The antibody Fv considered here covers a mixed surface on a bacterial protein, the sulfur carrier subunit of molybdopterin synthase. Its heavy chain lies over a largely hydrophobic patch of strands and loops, while its light chain meets a charged helix and the loop that follows.

Target sequence: MLTVTIRYFAALRESRGRDHETLEVAEGTTAKALYATLFPPGPLGALPVAYAINLTYVSGDTALSDGDELAFIPPVGGG

Starting Fv: VH: QVQLVQSGAELKKPGASVKLSCKASGYTFTEYEMSWVKQATGQGLEWIGEILVAFDVAYYNEKFKGRATLTADKSTSTAYMELRSLRSEDSAVYFCARDEDDGSLDIWGTGTTVTVSS VL: DIQMTQSPSSLSASVGDRVTITCKASDHIDNFLAWYQQKPGQAPRLLISGASTLQTGVPSRFSGSGTGKDYTLTISSLQPEDFATYYCQQNRADNFTFGGGTKVEIK

Co-folded model of the target and the binder:
């Protein structure tokens, strides 16, 4: 199990009711897979979010490492 | 010592633009978001928006969308707010303020006064 | 947007009085509430975050409480340096709205 900290912004923060949380995830979990677990199919799950690990943009297919800080960055309004 | 140093007062005519600066020191600039807050004379506080400095992404109060632009320069640890198409209602003090992890604004700049008059 | 209704808009009190200021949110904000103090000609100062967490360096006579939509700032024994305007702010949802402010004047 890996320990990761997730940062939420905008509508994602509103939906989760918090601006961050620490979760344990299986080894091999990708940023995109974790997003789909936290935001199942629906308006939020369909958002074209960007992913960042430790303040650096990454592809959603990037596997997480222990101690990572993962940010889900929703699209800016109108964009 | 954490500080936010804001640029000096601005006198503008209606229809002009203004770009305000907020230089951060004493902390790692990319680890925090930066908010901008308006306070018109004799009025309360109004949140304009925030910039996610590390990601160069900004979110805005709908009231200011289309007129305000938040940017940051990581190399100088400086946040900027540009406000276009100025009106007399934009006369105010504008603060930058650092967002803590819980969304509260823990460190504030001293404010920049913008006066819009014909 | 979540509207913040702050009351009273102003009050006068004597040194030593207990002062209570309230903020009511138009929707549940789950303790995502901050209180600020602002003196004339100065920037606001964060007093309380998370509805009840006292910031470092803020005197213990300040306290915050509340849940859901209803929040309170209390000054247990008003001091001369507490003459200021106080604002609440919700940071639960976008457009992190402020209350209208409460001006506290010393009699």
């Amino acid at each position: 199990m890996l320990t990761v900290t997730i940062r939420y912004f905008a509508a994602l923060r509103e939906s989760r009711g918090r601006d961050h949380e620490t979760l344990e995830v299986a080894e091999g979990t990708t940023a995109k897979a974790l997003y789909a677990t936290l935001f199942p199919p629906g308006p939020l799950g369909a958002l074209p979010v960007a992913y960042a690990i430790n303040l650096t943009y990454v592809s959603g297919d990037t596997a997480l490492s222990d101690g990572d800080e993962l940010a889900f960055i929703p699209p800016v309004g109108g964009g | 010592q954490v500080q936010l140093v804001q640029s000096g007062a601005e006198l503008k005519k209606p229809g002009a633009s203004v770009k305000l600066s907020c230089k951060a020191s004493g902390y790692t600039f990319t680890e925090y978001e930066m908010s901008w807050v308006k306070q018109a004379t004799g009025q309360g506080l109004e949140w304009i928006g925030e910039i996610l400095v590390a990601f160069d992404v900004a979110y805005y109060n709908e009231k200011f969308k289309g007129r305000a632009t938040l940017t940051a320069d990581k190399s100088t640890s400086t946040a900027y707010m540009e406000l276009r198409s100025l009106r007399s209602e934009d006369s105010a003090v504008y603060f930058c303020a650092r967002d803590e992890d819980d969304g509260s604004l823990d460190i504030w700049g001293t404010g920049t006064t913008v006066t819009v008059s014909s | 947007d979540i509207q913040m209704t702050q009351s009273p808009s102003s009050l006068s009190a004597s040194v030593g009085d207990r002062v209570t200021i309230t903020c009511k949110a138009s929707d549940h904000i789950d303790n995502f509430l901050a209180w600020y103090q602002q003196k004339p000609g100065q920037a606001p100062r964060l007093l309380i975050s998370g509805a009840s967490t006292l910031q470092t360096g803020v005197p213990s006579r300040f306290s915050g409480s509340g849940t859901g939509k209803d929040y309170t700032l209390t000054i247990s024994s008003l001091q001369p340096e507490d003459f200021a305007t106080y604002y609440c702010q919700q940071n639960r949802a976008d457009n992190f709205t402020f209350g209208g402010g409460t001006k506290v004047e010393i009699k």

Residues are numbered sequentially along each chain, not by an antibody scheme. All structures and effects described are model predictions, and none has been tested by experiment.

The first mutant carries heavy L52F and F55V, and predicted binding is greatly diminished. In the starting design, both CDR-H2 residues rest against target F9, and heavy F55 also reaches target A52, L55, Y57, A71 and I73. Valine is probably too short to cover this patch, and a ring at heavy 52 may crowd it. The mutant has no reliable pose with which to check either idea.

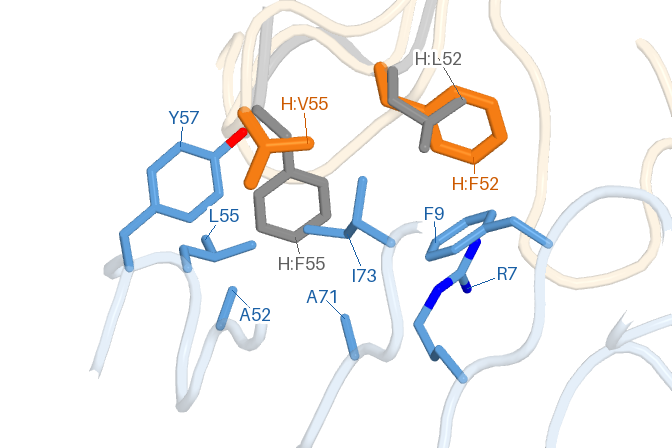
Heavy L52F and F55V near target F9, L55, Y57 and I73, with old side chains gray, new ones orange and target residues blue. The close-ups each come from a single predicted structure, whose polar contacts are dashed; some don't hold up in repeat predictions, and the text doesn't count them.

With heavy V57L and D101N, predicted binding goes down. Heavy V57 sits against target I73, whereas heavy D101 only grazes target R7, D19 and H20. The mutant cannot be placed confidently, so neither the longer side chain nor the lost charge can be singled out.

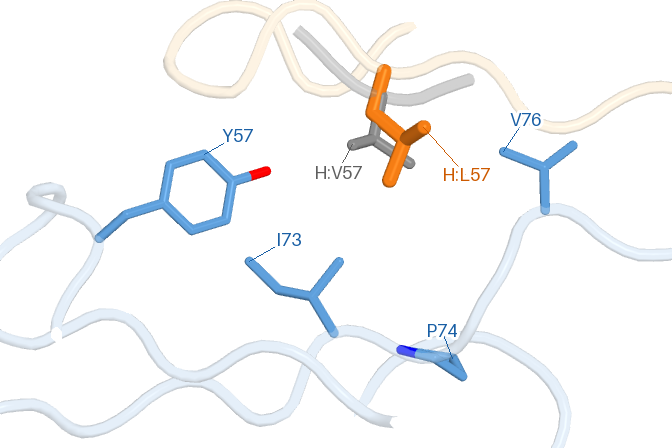
Heavy V57L near target Y57, I73, P74 and V76.

If heavy V57M and light R92N are introduced, binding is expected to weaken sharply. Light R92 lies along target E14 and hydrogen-bonds to its backbone, which the shorter asparagine may fail to reach. Methionine also lengthens the side chain facing target I73, but the pose is again uncertain.

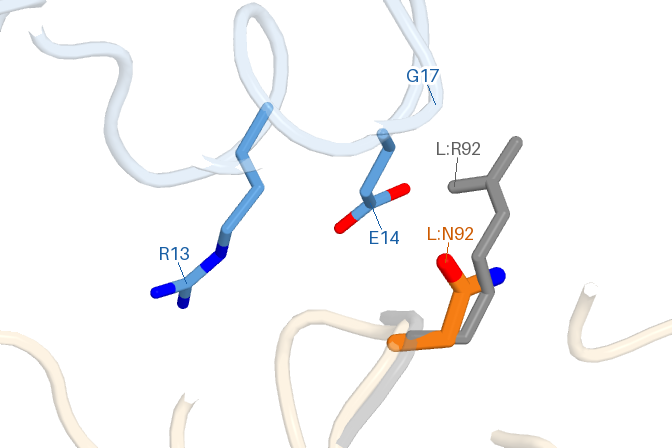
Light R92N near target R13, E14 and G17, with the mutant laid onto the earlier design's pose.

After heavy A54V, predicted binding is worse than that of the best design so far, still the starting one. The alanine's methyl group touches target L55. No dependable pose emerges for valine, but this single mutation suggests little room for a branched side chain.

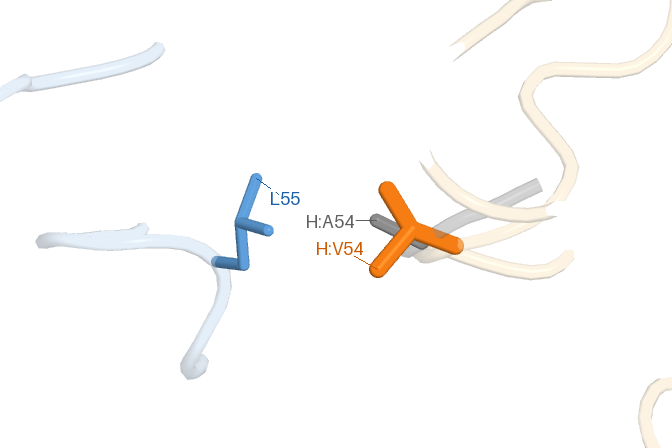
Heavy A54V beside target L55.

The pair heavy D102S and light D94R is predicted to be binding-neutral. Serine keeps the backbone hydrogen bond to target D19 and adds one to target R13. Light D94 scarcely met the target, whereas arginine touches target A10 and forms a salt bridge and a backbone hydrogen bond with target E14. Its nearness to the positive target R13 may offset these gains, and the pair is not kept.

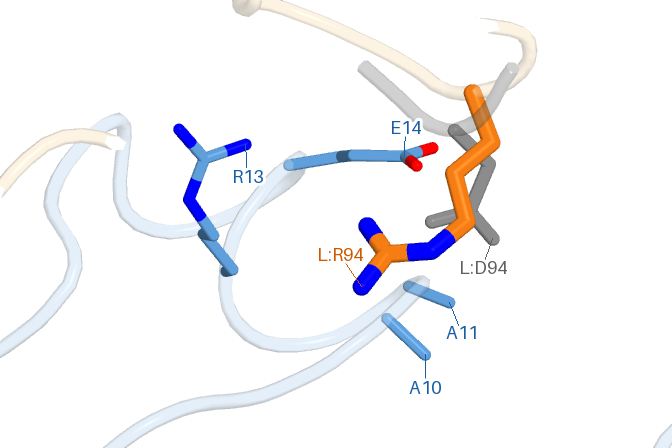
Light D94R among target A10, A11, R13 and E14.

In mutant light N91S, predicted binding is enhanced. The asparagine had no stable target contact, and serine only brushes target R13. Nearby, light D94 settles against target A10, while light R92 and A93 lose their packing on target E14. The smaller residue may let CDR-L3 reseat, although the contacts do not clearly explain the gain. The mutation is carried forward.

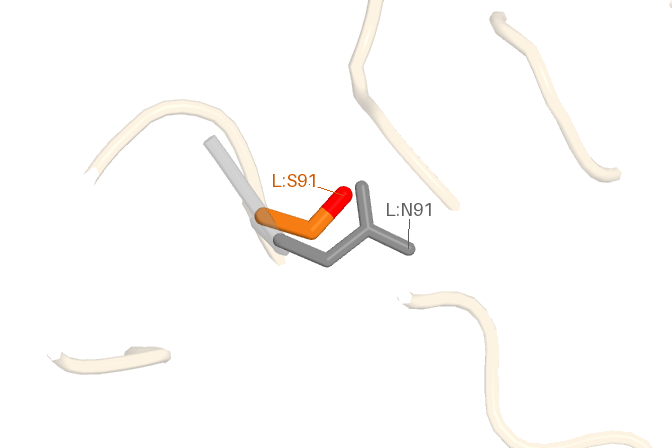
Light N91S, with no target residue close enough to be drawn.

When heavy E100G and G103L are added, predicted binding goes up. Neither original residue held the target, nor does the new glycine, but leucine packs against target R13 and D19. Heavy D101 no longer lies near the like-charged target D19, although heavy D102 loses its backbone bond there. Even charged residues have nonpolar stretches, and covering them plausibly helps. Both mutations are kept.

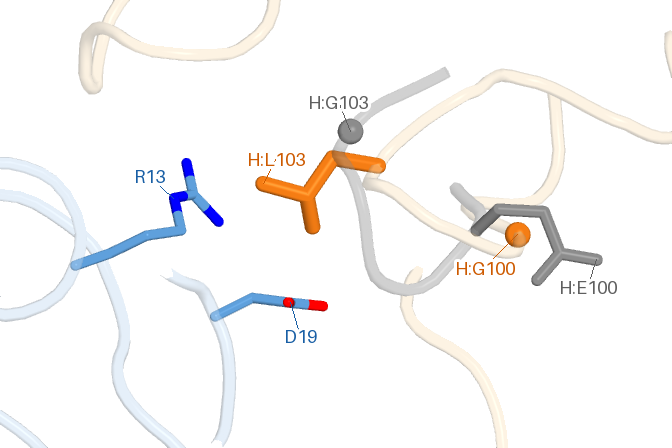
Heavy E100G and G103L, with target R13 and D19.

If heavy T30I and F55Y are introduced next, binding is expected to improve. Isoleucine turns a glancing contact with target L55 into hydrophobic packing. Tyrosine retains all the phenylalanine's contacts, including the backbone hydrogen bond to target Y57. The visible gain is at heavy 30, but the two are not tested separately, and both are kept.

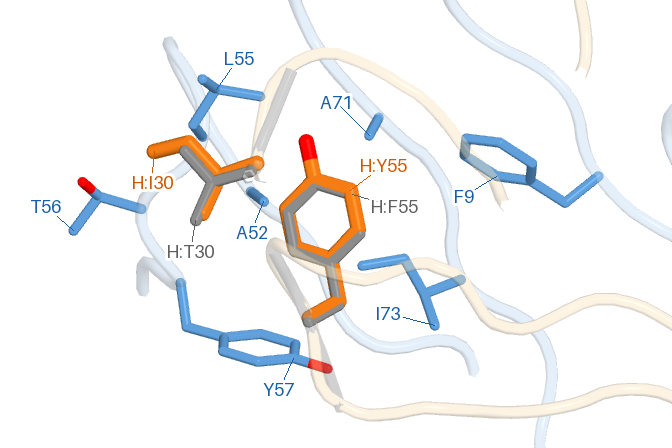
Heavy T30I and F55Y against target F9, A52, L55, Y57, A71 and I73.

After light D94W, predicted binding is far worse than that of the best design so far. The aspartate had come to touch target A10 and E14, with backbone hydrogen bonds to target R13 and E14. Tryptophan packs on target A10 and A11 and keeps the bond to R13, but lets go of E14. Since arginine was tolerated in an earlier pair, the trouble may be the bulky ring rather than the missing negative charge.

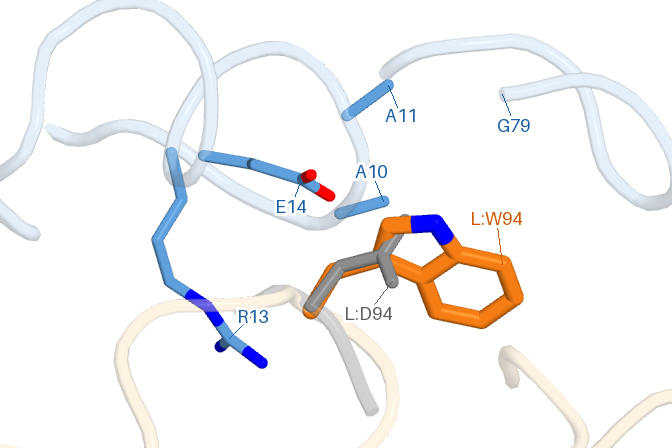
Light D94W among target A10, A11, R13 and E14.

The combination of heavy I30T, Y55F and L103V with light S91N is a predicted loss for binding. Three of these mutations restore starting residues. Packing of heavy 30 on target L55 fades, and the shorter valine holds target R13 but not D19. A salt bridge from heavy E50 to target R13 also disappears. The result fits the earlier gains without apportioning them.

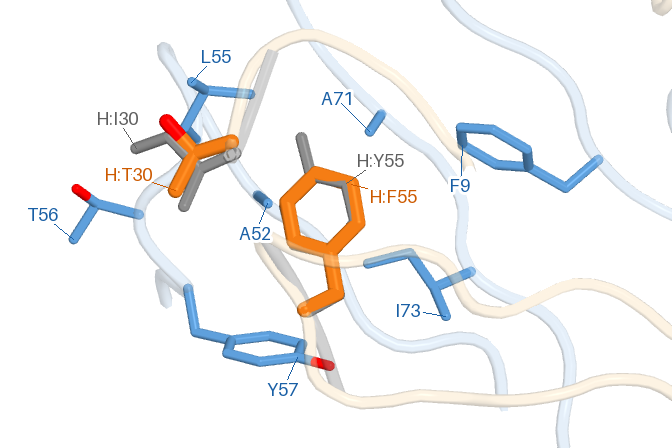
Heavy I30T and Y55F near target F9, L55, Y57 and I73.

In the mutant with heavy D99Q and light N31D, F32Y and N95P, predicted binding is enhanced. Only light 32 contacts the target steadily. Phenylalanine lay against target G17 and R18, whereas tyrosine packs on target R18 and D19 and hydrogen-bonds to both the side chain and backbone of D19. Light S91 and R92 also gain backbone bonds to target R13, while light D94 loses its own. The new hydroxyl is an attractive explanation, but the other mutations may help shape the loops. All four are carried forward.

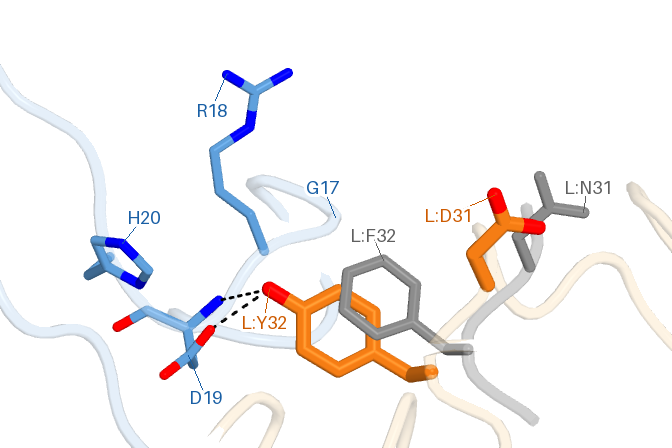
Light N31D and F32Y near target G17, R18, D19 and H20.

With heavy Y59H and light A93G, predicted binding falls steeply. Heavy Y59 spans target A10, P74 and V76 and hydrogen-bonds to the backbone of P74, but the shorter histidine keeps only V76. Glycine gives up the alanine's contact with target E14 and may loosen the loop. Either loss could matter.

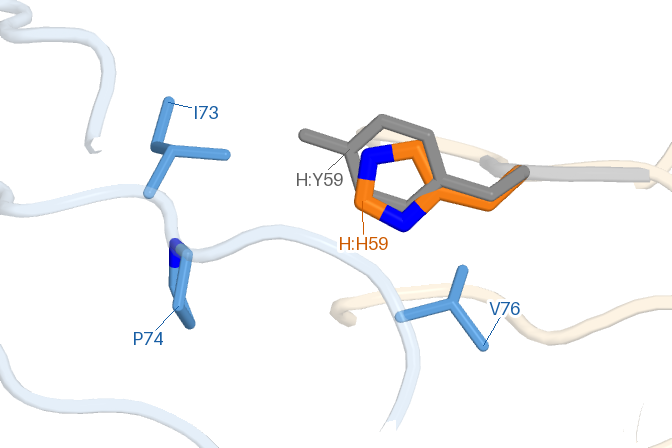
Heavy Y59H near target I73, P74 and V76, with the old binder laid onto the new pose.

If light Y32L, S91A, A93T and D94L are introduced, binding is expected to weaken greatly. Light 32 and 91 both lose hold of the target, while threonine still touches target E14. Leucine at light 94 keeps the backbone bond to target E14 but cannot make the salt bridge that aspartate now forms with target R13. This charged surface probably suffers from losing polar partners.

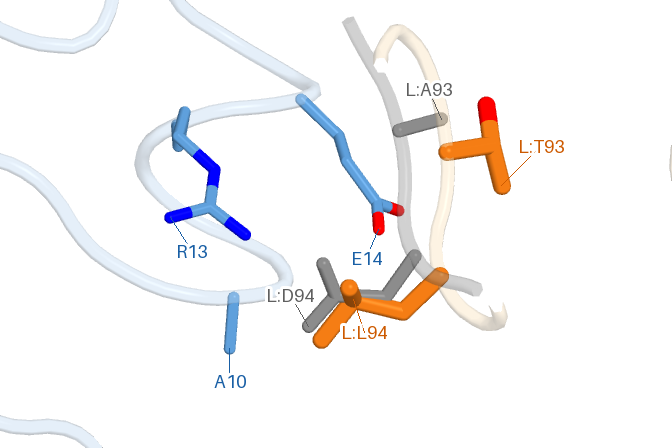
Light A93T and D94L beside target A10, R13 and E14.

After heavy E50H, L52V and L103V with light D94T, predicted binding is much worse than that of the best design so far. Neither residue at heavy 50 makes steady contact here, and heavy V52 still meets target F9, but heavy V103 barely reaches target R13 and D19. Threonine hydrogen-bonds to target E14 while forfeiting the salt bridge to target R13. Light Y32 also loses its bonds to target D19, so the damage may be shared.

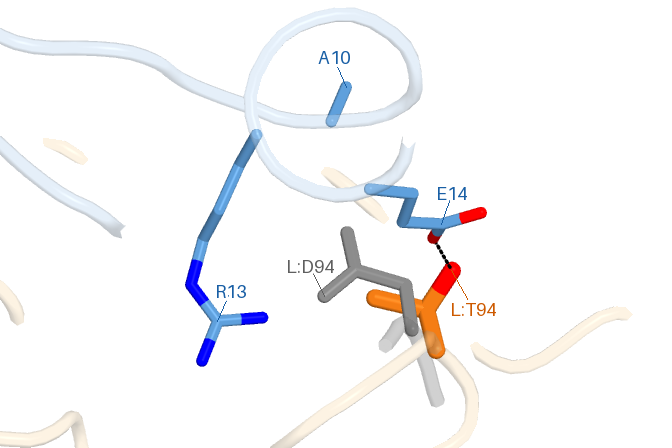
Light D94T beside target A10, R13 and E14.

Heavy E33W with light Y32L, A93N and D94Y is a large predicted loss for binding. Tryptophan still touches target F9 but lacks the glutamate's salt bridge to target R7. Light L32 again loses the target, and asparagine keeps the contact with target E14. Tyrosine at light 94 packs on target A10 and R13 in place of a salt bridge. Ring packing seems a poor substitute for these polar interactions.

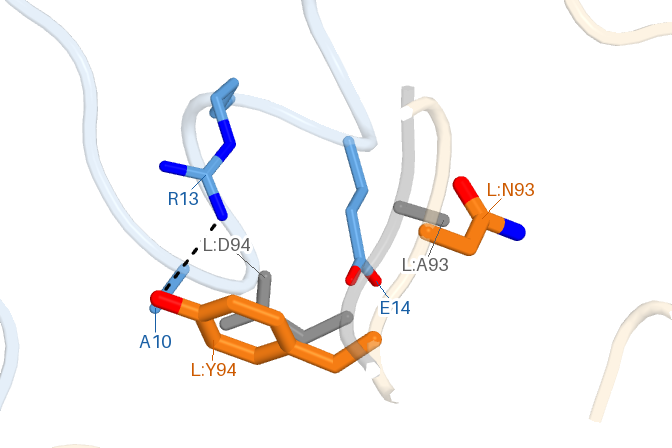
Light A93N and D94Y beside target A10, R13 and E14.

In mutant heavy L52F, predicted binding is greatly diminished. Leucine packs on target F9, whereas phenylalanine yields no trustworthy pose. Here the mutation stands alone, which suggests that the space is too tight for a ring and that this mutation may also have hurt the first mutant.

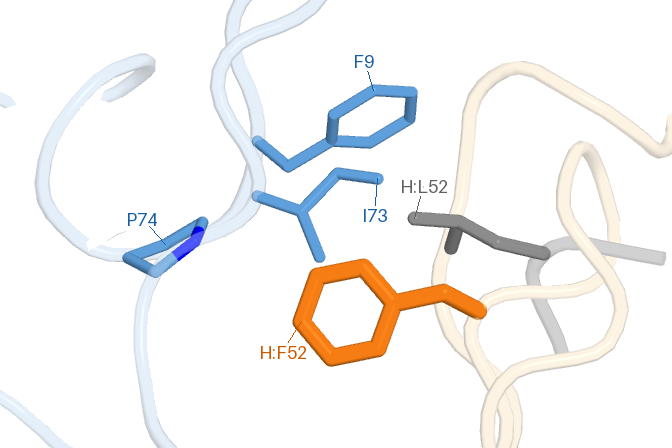
Heavy L52F near target F9, I73 and P74.

With heavy Y55L and L103E, predicted binding drops sharply. Leucine at heavy 55 keeps much of the hydrophobic patch and adds target T56, but loses target F9 and A71. Glutamate forms salt bridges with target R7 and R13, yet sits near the negative target D19, and light S91, R92 and D94 lose backbone bonds to the helix. The new salt bridges apparently cannot pay for these losses.

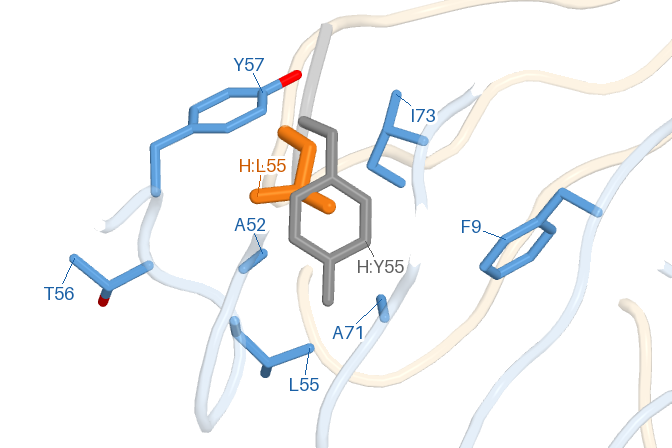
Heavy Y55L against target F9, A52, L55, T56, Y57, A71 and I73.

The best design overall combines heavy T30I, F55Y, D99Q, E100G and G103L with light N31D, F32Y, N91S and N95P. It has a confidently modelled interface and is predicted to bind far better than the starting Fv.

Final Fv: VH: QVQLVQSGAELKKPGASVKLSCKASGYTFIEYEMSWVKQATGQGLEWIGEILVAYDVAYYNEKFKGRATLTADKSTSTAYMELRSLRSEDSAVYFCARQGDDLSLDIWGTGTTVTVSS VL: DIQMTQSPSSLSASVGDRVTITCKASDHIDDYLAWYQQKPGQAPRLLISGASTLQTGVPSRFSGSGTGKDYTLTISSLQPEDFATYYCQQSRADPFTFGGGTKVEIK

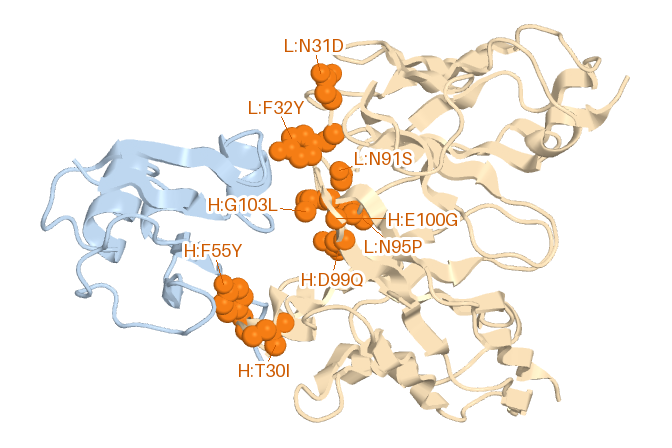
The final complex, with the target pale blue, the binder pale orange and side chains that differ from the start as orange spheres.

On the hydrophobic side of this target, the predictions favor an aromatic ring at heavy 55, surrounded by closely fitting aliphatic residues: isoleucine at heavy 30, leucine at 52, alanine at 54 and valine at 57. Heavy Y59 reaches the backbone of target P74, and heavy E33 pairs with target R7.

On the charged side, they favor leucine at heavy 103 across target R13 and D19, and tyrosine at light 32 to hydrogen-bond with target D19. Light S91, R92, A93 and D94 supply packing, backbone bonds and a salt bridge along target R13 and E14.

The predictions argue most directly against a ring at heavy 52, valine at heavy 54 and tryptophan at light 94. Less certainly, because the evidence comes from combined mutations, they discourage lengthening heavy 57, shrinking heavy 55, 59 or 103, placing an acid at heavy 103, and trading polar contacts for hydrophobic side chains.